# Substitutions in a nanobody against an MmcQ/YjbR family protein

The target is an MmcQ/YjbR family DNA-binding protein from Bacillota.

Target sequence: MLRHRHNRKWFAVVMEVPRCKLHLEGEGTVDVLNLKCEPLMIGPLRHEPGVLPAYHMNKEHWITILLDSPFPPETIRSLLDLSFDLTR

Starting nanobody, numbered sequentially: QVQLVESGGGLVRPGGSLRLSCAASGSTSSIRSTGWYRQAPGKQRELVARILPDDGAFYADSVKGRFTISRDNAKNAVYLQMNSLKPEDTAVYYCNAIASGRYRESYWGQGTQVTVSS

Structure prediction before any mutation:
């Protein structure tokens, strides 16, 4: 879990989540990353491989990314920087 | 440090077009995303379009199909092509860049006025 020191707001949340809770096939758990996003980005992003509706976060402001997925790492870094800026 | 300068605003009739430019200088290799925001009198600033490093582009519903965000990395510039302009598009348009690095700085330009009127 990553949080700003000055206002205590989360900007990145890493979780280990059972596959069934994410409606995924197979046994066991997966690692996910929750990031805050601008609402206009959420719909298009959720159509990308490895991006799901937010788990345990407001679905209108957050997305969930499967860390073991084809979703590009460079895009994750950009979305992290955006989440940091949105919550600063 | 990154400096952003917007240009291309002006007065245009409904149905017209404008192309806004956002020129970046300084530590431009650190920029992770660029967005266009607008603020009409008496309203809050709103995100209009954003472009990511992979050229993924995102738009507010109110401008989809009319506006196109694009990037020219050789010129360190991001553009907003605005077509089929309406009076409700009247606003000051701001360029915003979010940079990577230790402090993850966010930068804003001075704004450029767009006025759509008969």

All structures and binding outcomes here are computed rather than measured.

1. Binder Gly56, in CDR2, has no steady contact with the target. How does Gly56Met affect binding? Result: Predicted binding strength increases greatly. Methionine reaches target Glu48, probably adding buried surface where glycine offered no side chain, although binder Pro53 loses contact with target Ser78. This mutant becomes the parent sequence, the baseline for further substitutions.

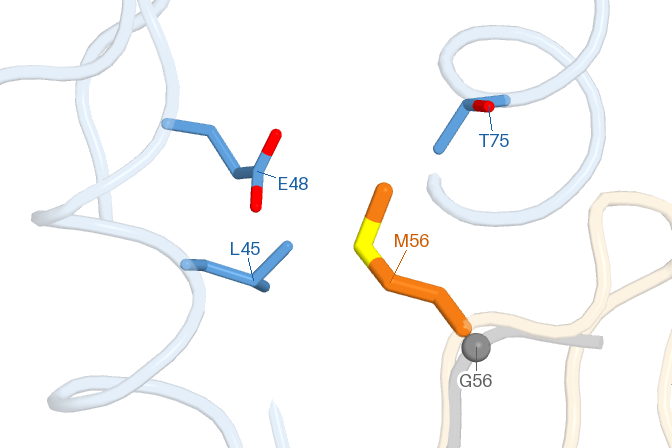
Gly56Met near target Leu45, Glu48 and Thr75, with the old side chain gray, the new one orange and target residues blue. The close-ups each come from a single predicted structure, whose polar contacts are dashed; the text goes by what most predictions agree on, which may be fewer bonds.

2. In CDR2, Arg50 forms a salt bridge with target Glu38 and rests against Met41 and Leu82, while CDR3's Tyr103 only grazes target Phe84 and Arg88. Do Arg50Thr and Tyr103Trp strengthen, weaken or preserve binding? Result: They weaken it, by this estimate. Thr50 keeps only Met41, and Trp103 stays peripheral. The lost salt bridge is a likely cause.

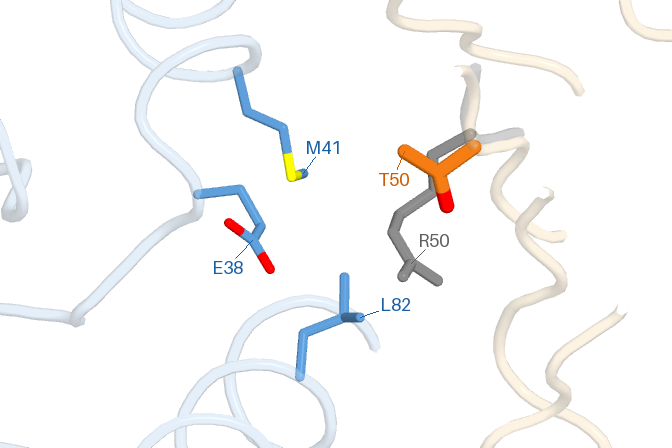
Arg50Thr with target Glu38, Met41 and Leu82.

3. With those same contacts at stake, does the binder hold on more or less avidly after Arg50Met and Tyr103Asn? Result: Less avidly, the prediction suggests. Asn103 hardly engages. Met50 retains target Met41 and Leu82, and binder Phe58 gains target Leu40, but the salt bridge disappears. Nonpolar contact apparently cannot replace the charge, though position 103 changes too.

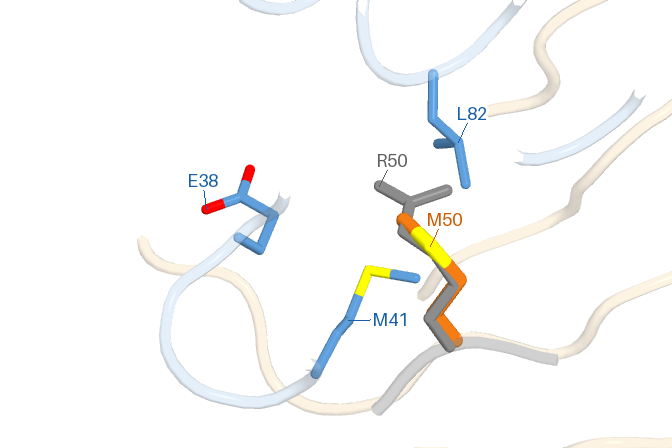
Arg50Met with target Glu38, Met41 and Leu82.

4. In CDR2, Pro53 skims target Glu74 and Ser78, and Asp54 hydrogen-bonds to Thr75. Is Pro53Asp with Asp54Thr a gain, a loss or neutral? Result: A predicted gain. Asp53 hydrogen-bonds to Ser78, and Thr54 lies against Glu74 and Thr75. Binder Arg32 loses a backbone hydrogen bond to Ser78 but also leaves the like-charged target Arg77. Either the new bond or reduced repulsion could help, and both substitutions enter the parent sequence.

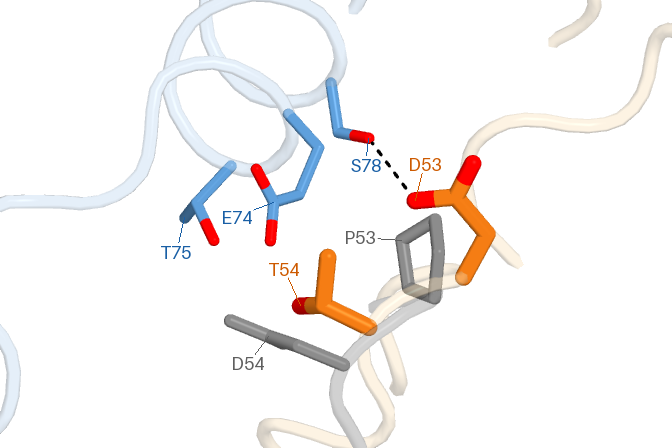
Pro53Asp and Asp54Thr with target Glu74, Thr75 and Ser78.

5. CDR2's Phe58 covers target Leu40, Met41, Pro44 and Leu45. CDR3's Arg104 contacts target Phe84, salt-bridges Asp81 and makes a backbone hydrogen bond with Arg88. What is the impact of Phe58Thr and Arg104Leu? Result: Predicted binding strength falls sharply. The mutant cannot be placed reliably on the target, so its contacts are unknown. Stripping the ring from a hydrophobic patch is plausibly costly, but both substitutions could contribute.

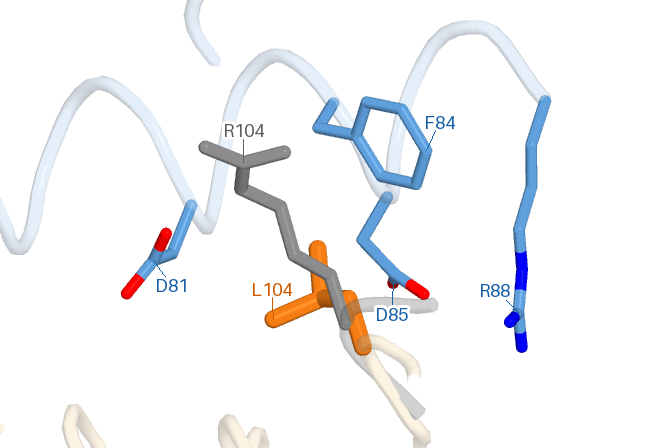
Arg104Leu with target Asp81, Phe84, Asp85 and Arg88.

6. Met56 touches target Glu48, and CDR3's Ile98 sits against target Asp81, Leu82 and Asp85. Would Met56Leu and Ile98Arg strengthen, weaken or preserve binding? Result: The estimate is weaker binding. Leu56 makes only glancing contacts, Arg98 trades its packing for a salt bridge with Asp85, and the framework's Tyr37 loses its hydrogen bond to target Glu38. One new charge pair seems insufficient compensation.

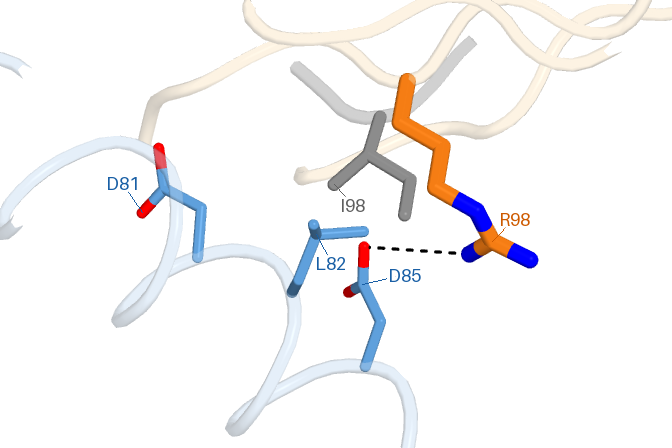
Ile98Arg with target Asp81, Leu82 and Asp85.

7. CDR1's Arg32 contacts target Ser78 and salt-bridges Asp81, which CDR3's Ser100 merely brushes. After Arg32Ser and Ser100Gly, is binding more or less avid? Result: More avid, as modelled. Ser32 keeps both neighbors and hydrogen-bonds to Asp81, while Gly100 remains marginal. Binder Leu52 gains contact with Ser78, and Arg104 stops packing against Asp81. A small polar residue may fit better here, though neither substitution is tested alone. Both join the parent sequence.

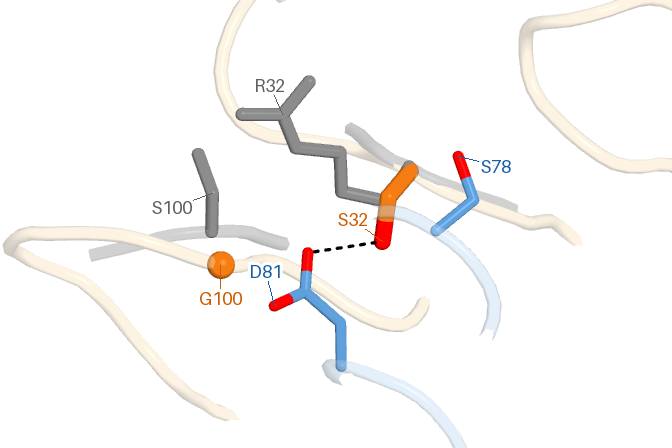
Arg32Ser and Ser100Gly with target Ser78 and Asp81.

8. CDR2's Tyr59 has only slight contact with target Leu40. Does Tyr59Ala count as gain, loss or neutral? Result: Neutral in the prediction. Alanine is just as marginal, suggesting that the ring contributes little to the interface. The parent sequence keeps tyrosine.

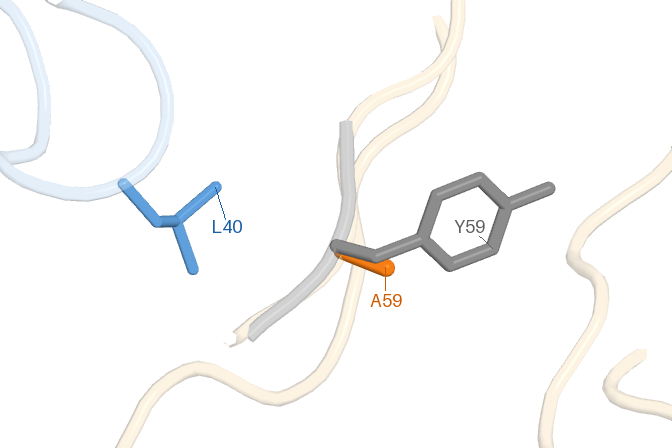
Tyr59Ala with target Leu40.

9. Arg50 pairs with target Glu38 and touches Leu82, while CDR3's Ser106 lies at the fringe of target Asp85 and Arg88. How do Arg50His and Ser106Gly affect binding? Result: Computed binding strength decreases greatly. Gly106 stays at the fringe, and His50 loses Glu38 and scarcely reaches Leu82. Shorter and mostly uncharged, histidine is probably a poor stand-in for arginine, although glycine could also loosen CDR3.

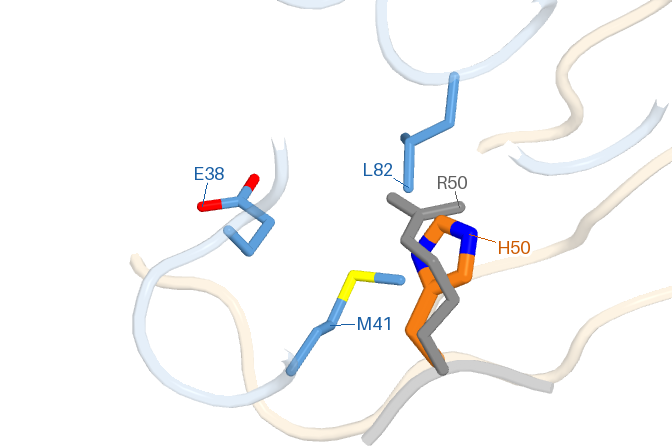
Arg50His with target Glu38, Met41 and Leu82.

10. CDR2's Leu52 nestles against target Ser78 and Leu79, and Asp53 hydrogen-bonds to Ser78. Do Leu52Tyr and Asp53Leu strengthen, weaken or preserve binding? Result: They weaken it greatly, by this estimate. No dependable bound arrangement emerges, so the explanation is tentative: tyrosine may crowd the target helix, and leucine's side chain cannot form a hydrogen bond.

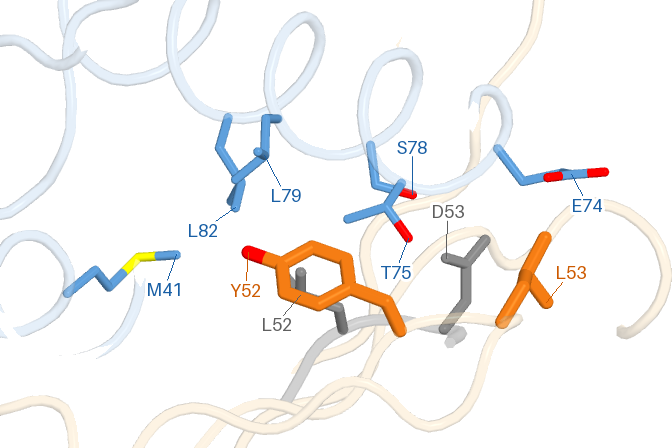
Leu52Tyr and Asp53Leu with target Met41, Glu74, Thr75, Ser78, Leu79 and Leu82.

11. Ser32 and Asp53 hydrogen-bond to target Asp81 and Ser78, respectively. Is binding more or less avid after Ser32Asp and Asp53Pro? Result: Less avid, according to the model. Asp32 gains a backbone hydrogen bond with Ser78 but puts a negative charge beside Asp81, and Pro53 loses its bond. The binder's Tyr37 also releases Glu38, and Leu52 leaves Ser78. Repulsion and lost contacts probably share the blame.

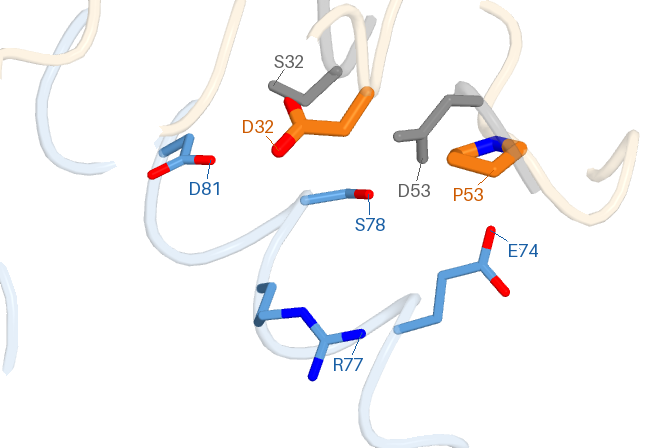
Ser32Asp and Asp53Pro with target Glu74, Arg77, Ser78 and Asp81.

12. Asp53's partner on the target is Ser78. Is Asp53Asn alone a gain, a loss or neutral? Result: Predicted to be neutral. Asparagine hydrogen-bonds to both Ser78 and target Glu74, and binder Ser32 adds a backbone bond with Ser78. The extra bonds bring no clear benefit, but the negative charge appears dispensable. Aspartate stays in the parent sequence.

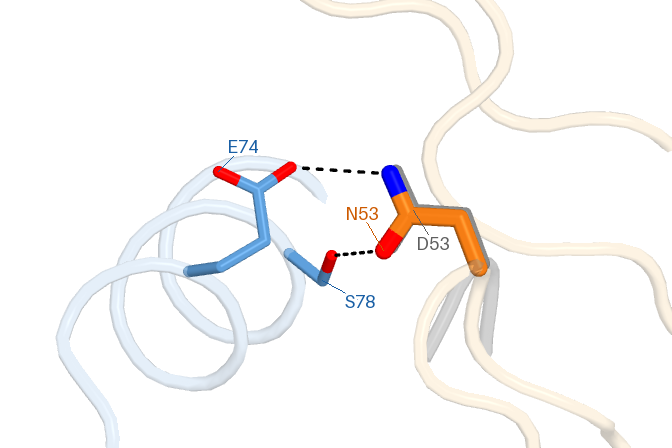
Asp53Asn with target Glu74 and Ser78.

13. In the current parent sequence, Arg104 contacts only target Phe84. What does Arg104Pro do to binding? Result: Predicted binding strength is essentially unaffected. Proline meets Phe84 and Asp81 and makes a backbone hydrogen bond with target Arg88, while binder Leu52 loses Ser78. A positive charge seems unnecessary here, though the parent sequence retains arginine.

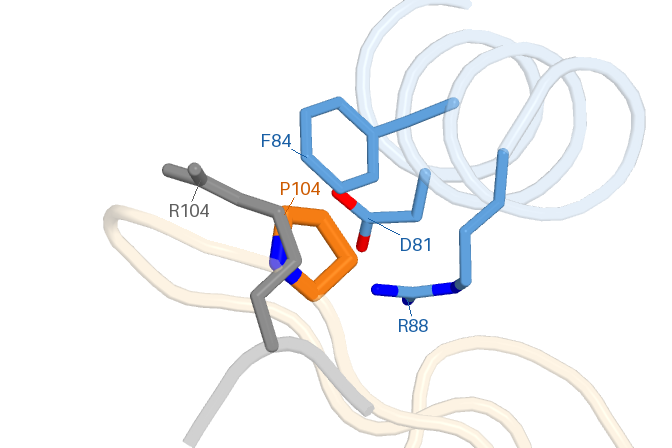
Arg104Pro with target Asp81, Phe84 and Arg88.

14. Ser32 bonds to target Asp81, and Asp53 to target Ser78. Would Ser32Arg with Asp53Gly strengthen, weaken or preserve binding? Result: It weakens binding, by this estimate. Arg32 restores the Asp81 salt bridge and makes a backbone bond with Ser78, while binder Arg50 and Thr54 pick up target Met41 and Thr75, respectively. Gly53, however, loses its hydrogen bond. That loss, a floppier loop or arginine's bulk may outweigh the additions.

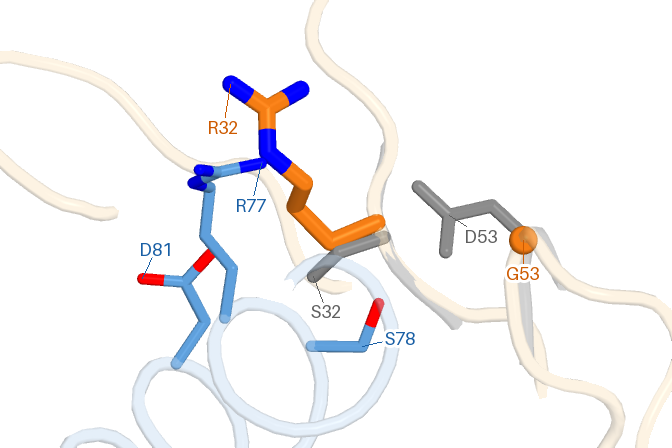
Ser32Arg and Asp53Gly with target Arg77, Ser78 and Asp81.

15. Ile98 spans target Asp81, Leu82 and Asp85. After Ile98His, does the nanobody bind more or less avidly? Result: Less avidly, the model suggests. Histidine keeps Leu82 and hydrogen-bonds to Asp85, but both it and binder Ser32 stop packing against Asp81. New contacts from Ser32 to target Ser78 and Arg50 to target Met41 do not compensate. Despite the acidic neighbors, a snug nonpolar fit seems preferable.

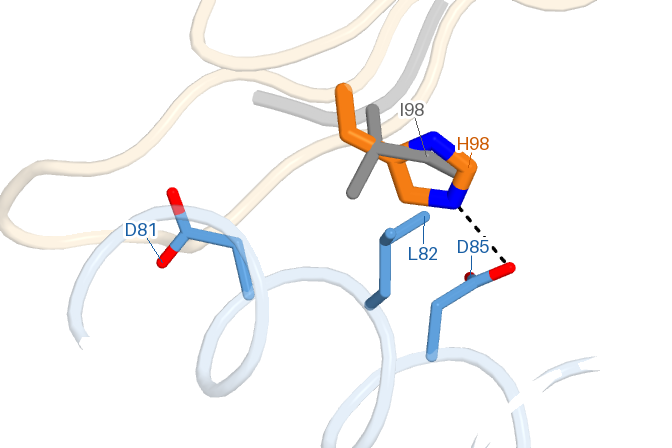
Ile98His with target Asp81, Leu82 and Asp85.

16. Phe58 rests on target Met41, Pro44 and Leu45. Is Phe58Leu a gain, a loss or neutral? Result: A large predicted loss. Leucine keeps Met41 and Pro44 but no longer reaches Leu45. Hydrophobicity alone appears insufficient, and the patch probably needs the ring's breadth, which would also fit the earlier mutant carrying Phe58Thr.

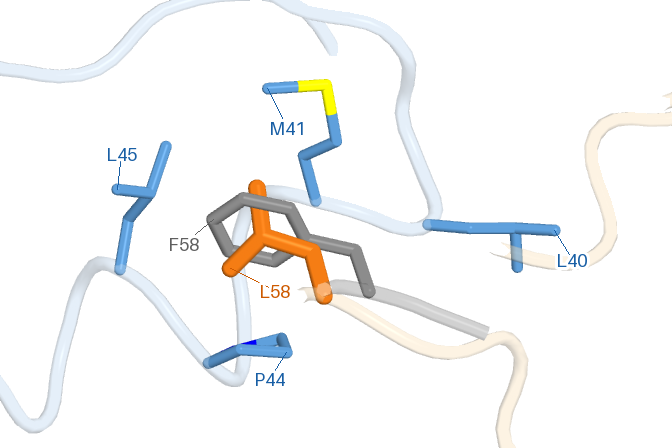
Phe58Leu with target Leu40, Met41, Pro44 and Leu45.

The best design overall is mutant 7, carrying Arg32Ser, Pro53Asp, Asp54Thr, Gly56Met and Ser100Gly. It has a confidently modelled interface and is predicted to bind far better than the starting nanobody.

Final sequence: QVQLVESGGGLVRPGGSLRLSCAASGSTSSISSTGWYRQAPGKQRELVARILDTDMAFYADSVKGRFTISRDNAKNAVYLQMNSLKPEDTAVYYCNAIAGGRYRESYWGQGTQVTVSS

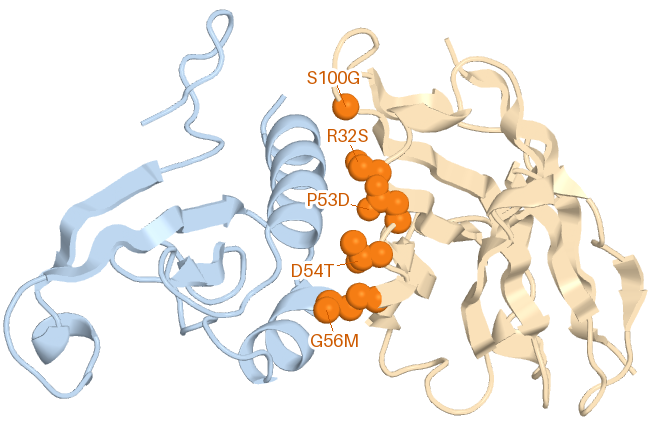
The final complex, with the target pale blue, the binder pale orange and side chains that differ from the start as orange spheres.

For this target, the predictions favor a broad aromatic ring at binder position 58 over target Met41, Pro44 and Leu45, a compact hydrophobic residue at 98 against target Leu82, and methionine at 56 reaching target Glu48. Single substitutions support each of these. Paired substitutions point, less directly, to arginine at 50 for target Glu38, serine at 32 for target Asp81, and leucine at 52 and threonine at 54 along the target's Glu74 to Leu79 stretch. Position 53 suits aspartate or asparagine bonding to target Ser78. The framework's Tyr37 and Leu47, never varied, also engage target Glu38.

Binder positions 59 and 104 tolerate some change. The predictions argue against shrinking Phe58, removing the charge at 50, placing an acid at 32 beside target Asp81, or trading close packing at 98 for a salt bridge or hydrogen bond.